# A nanobody against the putative lipoprotein VirB7

## The starting interface

The target was VirB7, a putative lipoprotein of a Pseudoalteromonas type IV secretion system, and the sequence used may cover only one domain. All structures and outcomes here were computed, and none was measured.

Target sequence: MNKSIITALSLLVLTGCVSQKAPAPKLVKTQNTCSPLNTLLNAHTNGFNAVKANKVGNDFINQWHANTHFIGNTCTITQHNKQFSYQCTSESKQAHATHLHIQTVDKIRQCLASQGWYENTKESATSMSSNFVLNEAHPVITLFTSQSRTRYITRFEIAPPLGN

Starting nanobody: QVQLVESGGGLVQAGGSLRLSCAASGSIFSDSVTGWYRQAPGKQRELVAAIKSDGRASYADSVKGRFTISRDNAKNTVYLQMNSLKPGDTAVYYCNLQQWEGTFLPQYWGQGTQVTVSS

Predicted starting complex, target first:
């Protein structure tokens, strides 16, 4: 038979791509803490279709549940002016909300390390704001925590690119 | 920030009527959407009716012809008139407001009001 063809394919497989497939551990065994963010950033290019679940809301707003929850339990994808955003909210007391914001920024920073993202974090007595921008063609990542009466609300967003 | 407070729930016989109110504290913008959702035990929350600030309304098929959503912009209040109630309408009814704050579309929810329709 086709031993020379099989040998050529086996050589490519043996010398490189498949056998050098880094033994990435099974994702089930080791939680990749950056997988949720990478999934969302990859999904943005197709209107978050890969993470859309059931349509929700009403006839006046194009909105879906997201099956990936970056923070909290309330994550949605919304279409506005033909552009899509991914948004989550979490509501809690001040100490938890502050901790969530700091932990979430640290995770985003680690996941985006060495990729050229610019971070701008600002604090005030009642709010924290963190923005991550790569360039005009990529989505903007925002985290905003603010006081709402006696509670604090943390909002996470993957917003449309700044360009165009 | 906006707070929503529902009222008007209760116990009613099948075939009866109830009127729910949702009062909003804070500014409601001209592009807002207010809606009523309901959740029965063991079921997912579902849309009942929605209304834009300009008065356009939309209804779930299961309540068309029986329920009417309306709003009083001067009072920042939205109403759900529920007629010809059926035991299947038994649920906690939640008011919801969505309006754009820049590119973000926050949702505001009331605490809910129980409607129980006895047969």

Residues are numbered sequentially along each chain, without an antibody numbering scheme.

The nanobody met a loop of the target and a set of strands. At the loop, its Val33, Ala50, Lys52, Arg56 and Ser58 gathered around the target's Phe60, while framework Leu47 touched the target's Asn58. From CDR3, Gln98 hydrogen-bonded to the target's Asn58 and Gln63. The stretch from Trp100 to Leu105 lay on the strands, with Thr103 and Leu105 both forming backbone hydrogen bonds to the target's Gln87.

Every mutation named below was in the nanobody, and each mutant was built from the running best and compared with it.

## CDR3 on the strands, CDR1 and CDR2 at the loop

The first mutant combined Arg56→Lys in CDR2 with Glu101→Asp and Phe104→Leu in CDR3. It was expected to be a weaker binder than the starting design. Arg56 had rested on the target's Phe60, Glu101 had formed a salt bridge with its Arg155, and Phe104 had covered its Gln87, Thr89, Arg155 and Glu157. The mutant could not be placed reliably, so its contacts were unknown. Each replacement kept the charge or hydrophobic character but was smaller, suggesting that reach mattered somewhere among them.

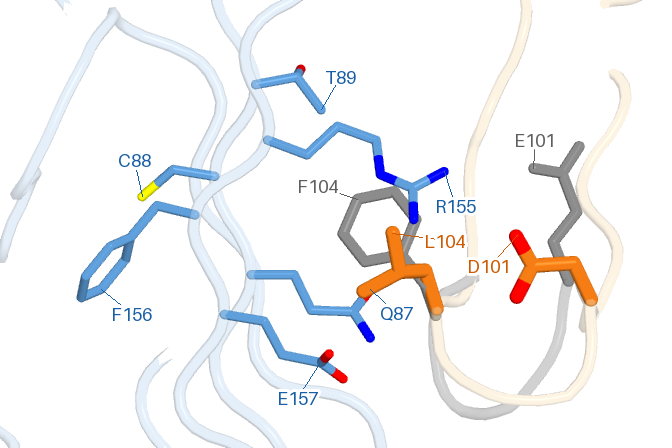
Phe104→Leu and Glu101→Asp, overlaid on the earlier pose near the target's Gln87, Thr89, Arg155 and Glu157, with old side chains gray, new ones orange and target residues blue. Here and below, any dashes link polar atoms that lie close in one sampled model; some don't hold up in repeat predictions, and the text doesn't count them.

Ser58→Asp was paired with Leu105→Lys, and a much weaker binder was expected. Ser58 had hydrogen-bonded to the target's Asp59, so an aspartate there risked repulsion. Leu105 had lain against the target's Ile61, a hydrophobic neighbor ill suited to a charge. No dependable pose emerged, and either mutation could have been responsible.

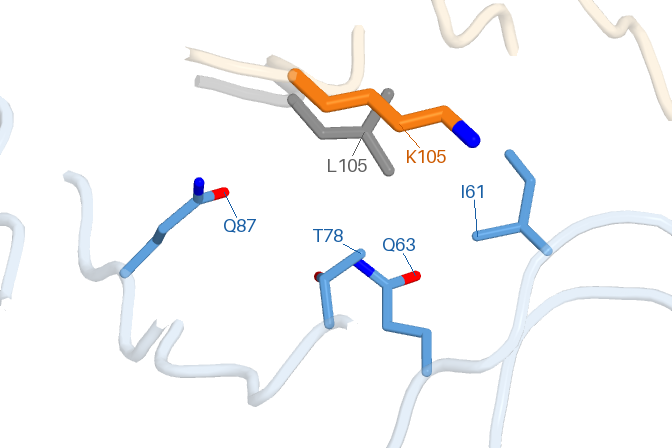
Leu105→Lys, superimposed on the earlier pose beside the target's Ile61, Gln63, Thr78 and Gln87.

With Phe104→Lys alone, the nanobody was expected to be a far weaker binder. Its position on the target became uncertain. Lysine might have paired with the target's Glu157, but it also brought positive charge toward the target's Arg155 and removed a flat ring. The site probably favored broad packing against the stems of these polar side chains over a new charge.

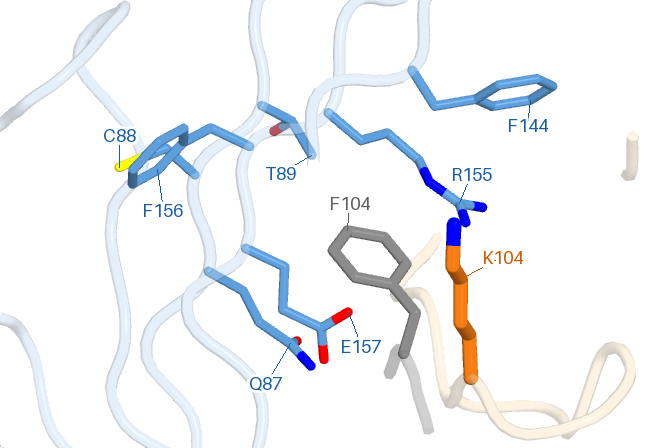
Phe104→Lys, set on the earlier pose among the target's Gln87, Thr89, Arg155 and Glu157.

The next mutant carried Val33→Pro in CDR1, Ala57→Asn in CDR2 and Trp100→Leu in CDR3. It was expected to be a weaker binder. Val33 had contacted the target's Phe60 and Ile61, Ala57 had only grazed that Phe60, and Trp100 had leaned on the target's Thr78 and His80, hydrogen-bonding to the latter. Proline may have strained the backbone, or leucine may have covered too little surface, but there was no trustworthy pose to tell which.

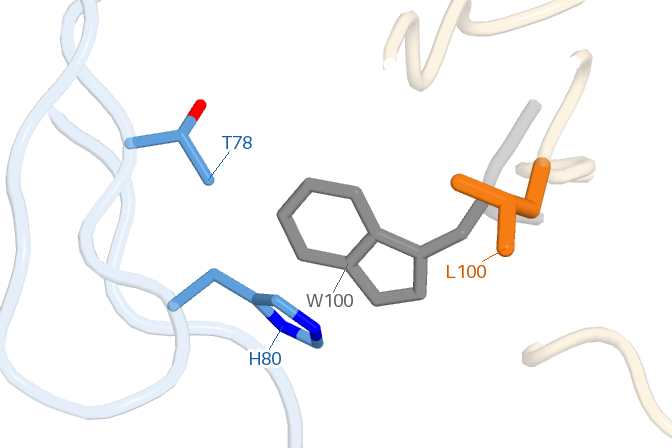
Trp100→Leu, placed on the earlier pose next to the target's Thr78 and His80.

Phe104→Asp together with Leu105→Val gave what was expected to be a much weaker binder. No convincing complex was found. Aspartate replaced the ring with a small negative group near the target's Glu157, while valine shortened the side chain that had reached the target's Ile61. Both plausibly reduced packing, though their shares could not be separated.

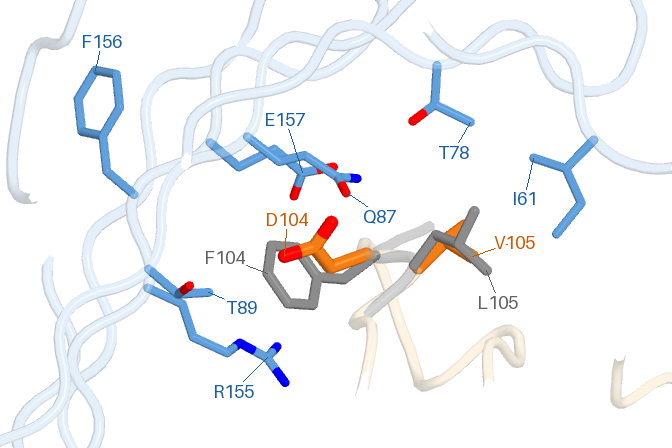
Phe104→Asp and Leu105→Val, overlaid on the earlier pose near the target's Ile61, Gln87, Arg155 and Glu157.

When Lys52→Thr in CDR2 accompanied Phe104→Trp, the mutant was expected to be a weaker binder. The long stem of Lys52 had lain against the target's Phe60, which threonine might not reach. Tryptophan kept position 104 aromatic but enlarged it. The predicted pose was too doubtful to show the effect of either.

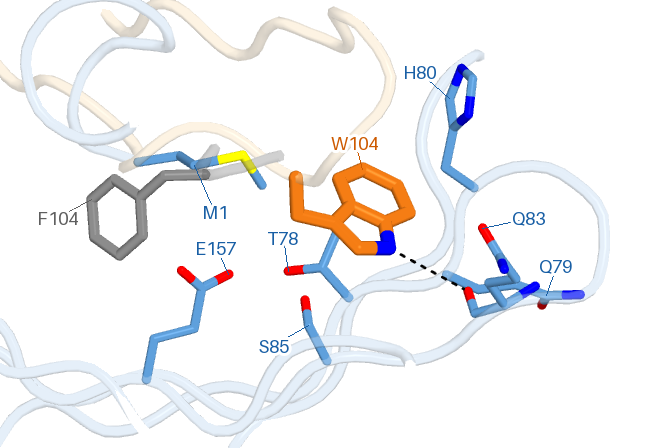
Phe104→Trp, shown with the target's Thr78, His80, Ser85 and Glu157.

Phe104→Trp was then tried by itself and was also expected to be a weaker binder. Again the placement was unreliable. The larger ring was thus enough to incur a predicted penalty, perhaps because it fitted poorly between the target's Gln87 and Arg155.

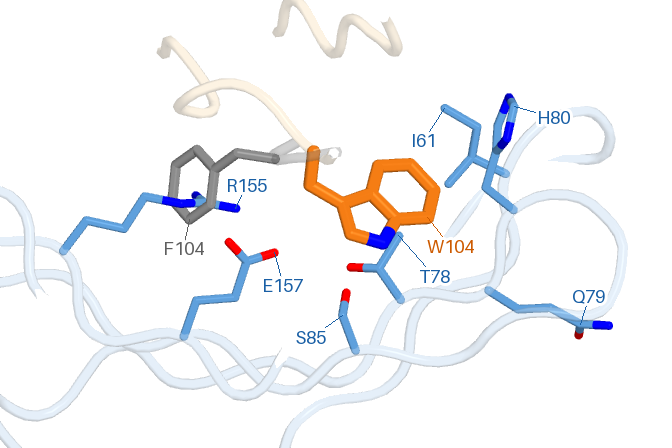
Phe104→Trp as a single mutation, with the target's Ile61, His80, Arg155 and Glu157.

For Val33→Leu, Arg56→Leu and Glu101→Trp together, the expectation was a far weaker binder. The leucines altered the surface that had cradled the target's Phe60, and tryptophan removed the charge that had paired with the target's Arg155. The mutant had no well-defined pose, and the loss could not be traced to one position.

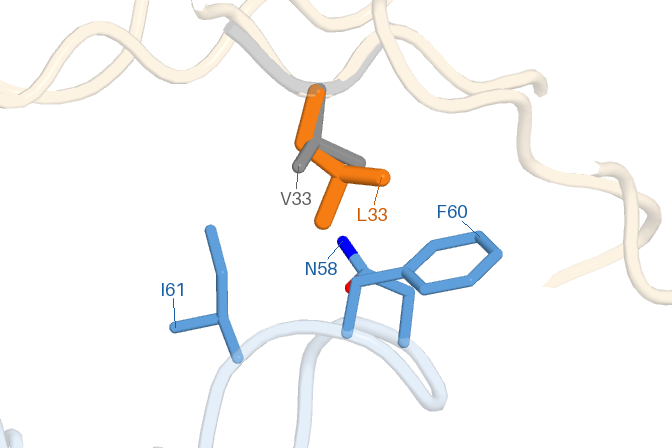
Val33→Leu, superimposed on the earlier pose by the target's Asn58, Phe60 and Ile61.

The single mutant Glu101→Pro was expected to be a weaker binder. Proline cannot form a salt bridge with the target's Arg155, and it also restricts the backbone. Either could explain the result, since no credible pose was obtained. The starting design remained the running best.

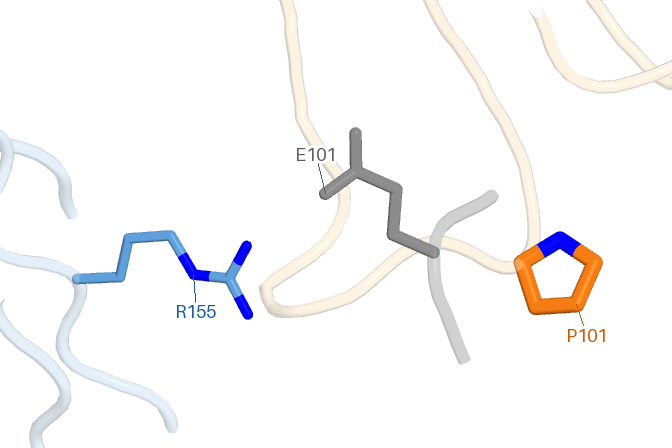
Glu101→Pro, set on the earlier pose opposite the target's Arg155.

## The His80 patch and neighboring sites

Trp100→Tyr was expected to make a stronger binder, and this mutant became the running best. Tyrosine kept the packing against the target's Thr78 and His80 but gave up tryptophan's hydrogen bond to the histidine. That bond was apparently dispensable. A smaller aromatic ring may have sat more comfortably, although no new contact accounted for the gain.

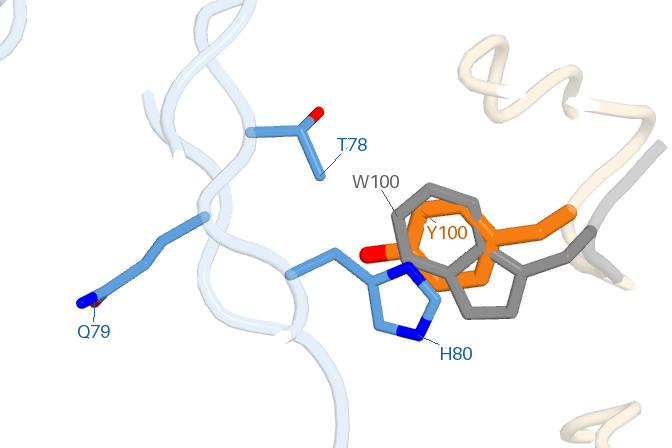
Trp100→Tyr beside the target's Thr78, Gln79 and His80.

The next mutant joined Ser58→Gly, Tyr100→Phe and Pro106→Leu. It was expected to be a much stronger binder, and all three mutations were carried forward. Phe100 stayed on the target's Thr78 and His80 and also reached its Ile61. Pro106 had made no lasting contact, whereas Leu106 lay against the target's Arg155, whose stem offers nonpolar surface.

There were losses too. Gly58 gave up serine's hydrogen bond to the target's Asp59 and only brushed its Phe60, while the nanobody's Gln98 lost its contact with the target's Ile61 and its bond to Gln63. Added hydrophobic packing may have outweighed these, but no single mutation could be credited.

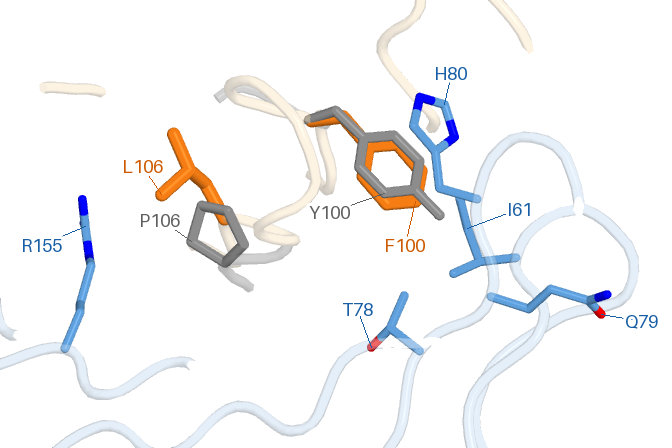
Tyr100→Phe and Pro106→Leu, with the target's Ile61, Thr78, His80 and Arg155.

## The Phe60 contact and the Arg155 patch

Arg56→Ile with Phe104→Trp was expected to be a weaker binder than the new running best. Isoleucine touched the target's Phe60, as arginine had. Trp104 kept phenylalanine's contacts, added the target's Thr89 and Phe156, and hydrogen-bonded to its Glu157.

However, the nanobody's Leu105 lost its backbone bond to the target's Gln87 and its contact with Thr78. The target's Ile61 also traded the nanobody's Phe100 for Gln98. The bulky ring may have gained contacts by displacing its neighbors, which would fit its earlier result alone, though Ile56 could have contributed.

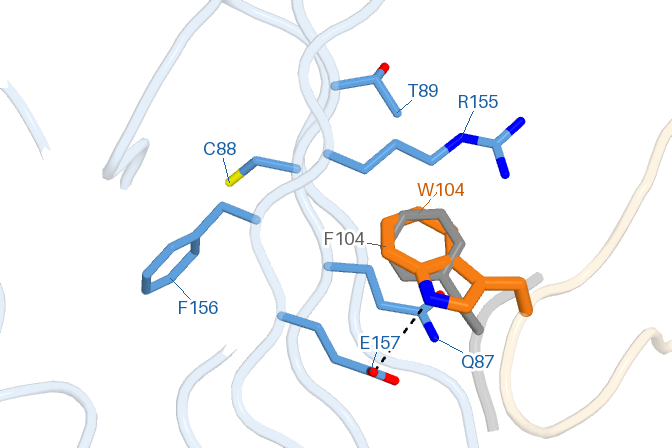
Phe104→Trp among the target's Gln87, Thr89, Arg155, Phe156 and Glu157.

## Other positions in CDR2 and CDR3

With Ser53→Tyr in CDR2 and Gln107→Thr in CDR3, a stronger binder was expected, and the mutant took over as the running best. Neither position touched the target consistently, before or after. Elsewhere, the nanobody's Gln98 replaced Phe100 against the target's Ile61, and Leu105 gained contact with the target's Gln63. An indirect effect on loop shape was possible, but the contacts did not clearly explain the gain.

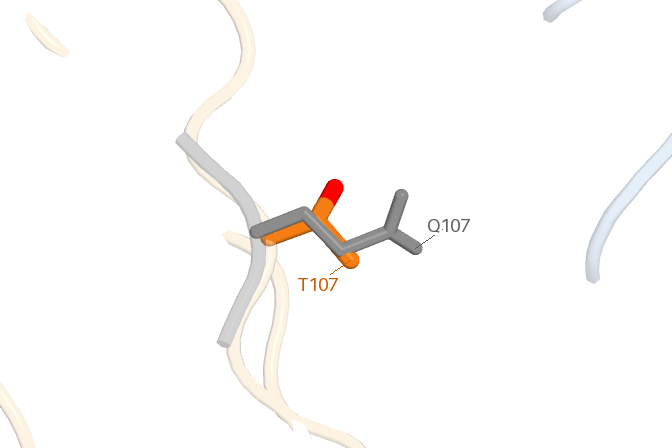
Gln107→Thr, with no target residue close enough to be drawn.

## CDR3 packing and the CDR2 strand

Phe104→Ile plus Leu106→Ile was expected to be a far weaker binder. Both original residues had pressed on the target's Arg155, with Phe104 also covering its Gln87 and Glu157. The mutant had no reliable placement. Isoleucine is hydrophobic, but it branches close to the backbone and has no flat face, so shape was the likely problem at one or both sites.

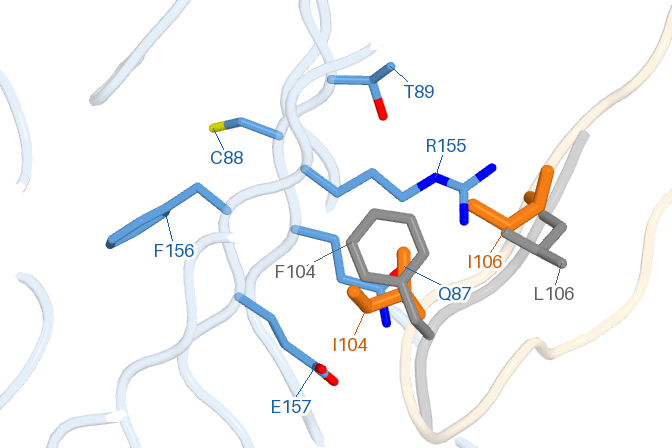
Phe104→Ile and Leu106→Ile, overlaid on the earlier pose near the target's Gln87, Arg155 and Glu157.

Combining Lys52→Leu with Phe100→Trp led to the expectation of a much weaker binder. Lys52 had contacted the target's Phe60, and Phe100 its Thr78 and His80. No pose could be trusted. Restoring tryptophan may have undone an earlier gain, but the starting design had accommodated it, so the lost lysine was also a suspect.

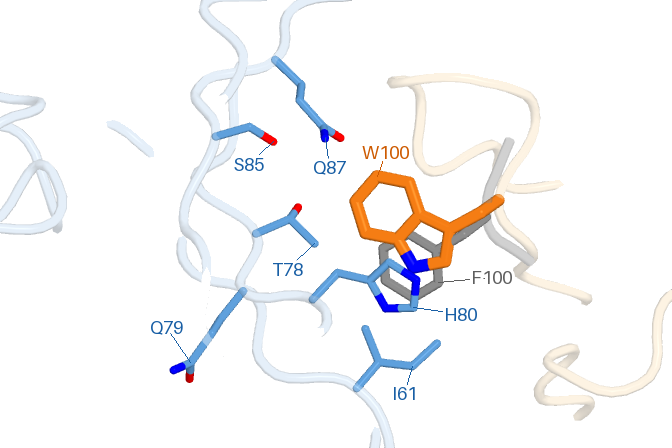
Phe100→Trp, placed on the earlier pose beside the target's Ile61, Thr78 and His80.

The mutant with Ile51→Val in CDR2 and Leu105→Lys was expected to be a far weaker binder. Ile51 had only skimmed the target's Phe60, whereas Leu105 had nestled against its Ile61, Gln63 and Thr78 and bonded to Gln87 through the backbone. The new contacts could not be established. Burying a charge seemed the likelier cause, consistent with the earlier Lys105 mutant, although that mutation was never tested alone.

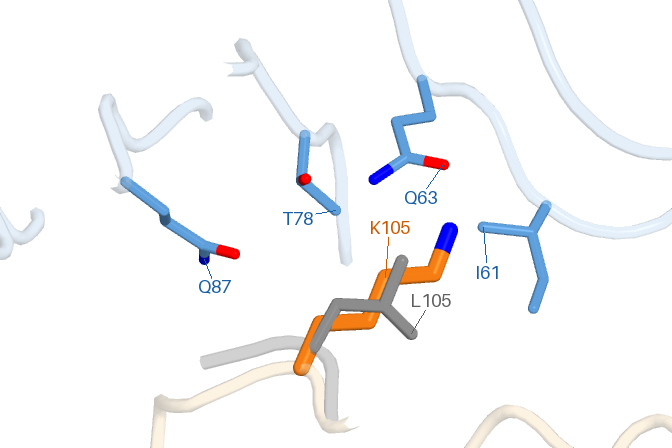
Leu105→Lys, superimposed on the earlier pose among the target's Ile61, Gln63, Thr78 and Gln87.

Phe100→Arg and Phe104→Tyr together were expected to give a much weaker binder. Arginine put a flexible, charged chain where a ring had met the target's Thr78 and His80. Tyrosine added a hydroxyl to the ring lying on the target's Gln87, Arg155 and Glu157. With the pose uncertain, neither could be singled out.

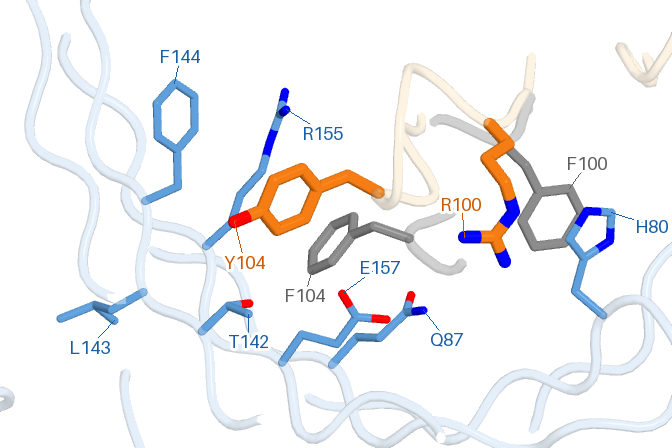
Phe104→Tyr and Phe100→Arg, set on the earlier pose near the target's His80, Gln87, Arg155 and Glu157.

## The whole interface

The best design overall carried Ser53→Tyr, Ser58→Gly, Trp100→Phe, Pro106→Leu and Gln107→Thr. It was expected to be a far stronger binder than the start, and its interface was predicted with confidence. In this model, framework Gln3 hydrogen-bonded to the target's Arg149, Thr103 touched the target's Pro160, and Gln98 again bonded to the target's Gln63.

Final nanobody: QVQLVESGGGLVQAGGSLRLSCAASGSIFSDSVTGWYRQAPGKQRELVAAIKYDGRAGYADSVKGRFTISRDNAKNTVYLQMNSLKPGDTAVYYCNLQQFEGTFLLTYWGQGTQVTVSS

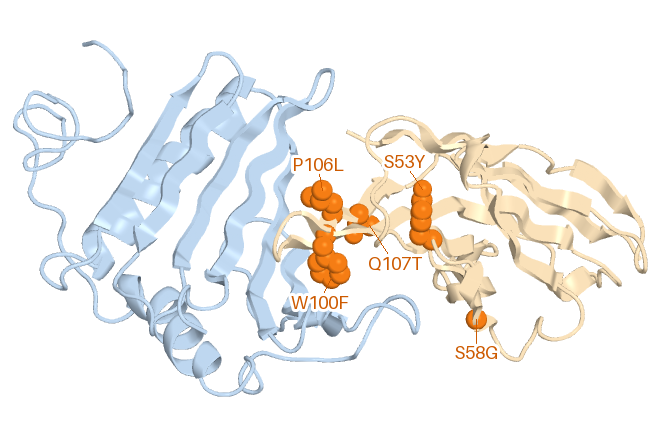
The whole final complex, with the target pale blue, the nanobody pale orange and side chains that differ from the start as orange spheres.

## What this target wants

The predictions favored a CDR3 that laid well-fitted hydrophobic side chains across the target's strands. Phe104, on the target's Gln87, Arg155 and Glu157, was the clearest preference, as every mutant that replaced it was expected to be weaker. Position 100 favored a single aromatic ring, tyrosine or phenylalanine, against the target's Thr78 and His80. Leucine suited position 105 by the target's Ile61, and leucine at 106, on the target's Arg155, belonged to the largest predicted gain.

The favored designs also kept their polar anchors: Glu101 paired with the target's Arg155, Gln98 bonded to its Asn58, and Thr103 and Leu105 made backbone bonds to its Gln87. Val33, Leu47, Ala50 and Lys52 held the target's loop around Asn58 and Phe60, though none was tested alone.

The predictions argued against lysine or tryptophan at 104 and proline at 101. On evidence from combined mutations only, they also disfavored charges at 100 and 105 and aliphatic replacements for Phe104. Extra contacts were no guarantee of a predicted gain, particularly when a backbone bond to the target's Gln87 was lost alongside them.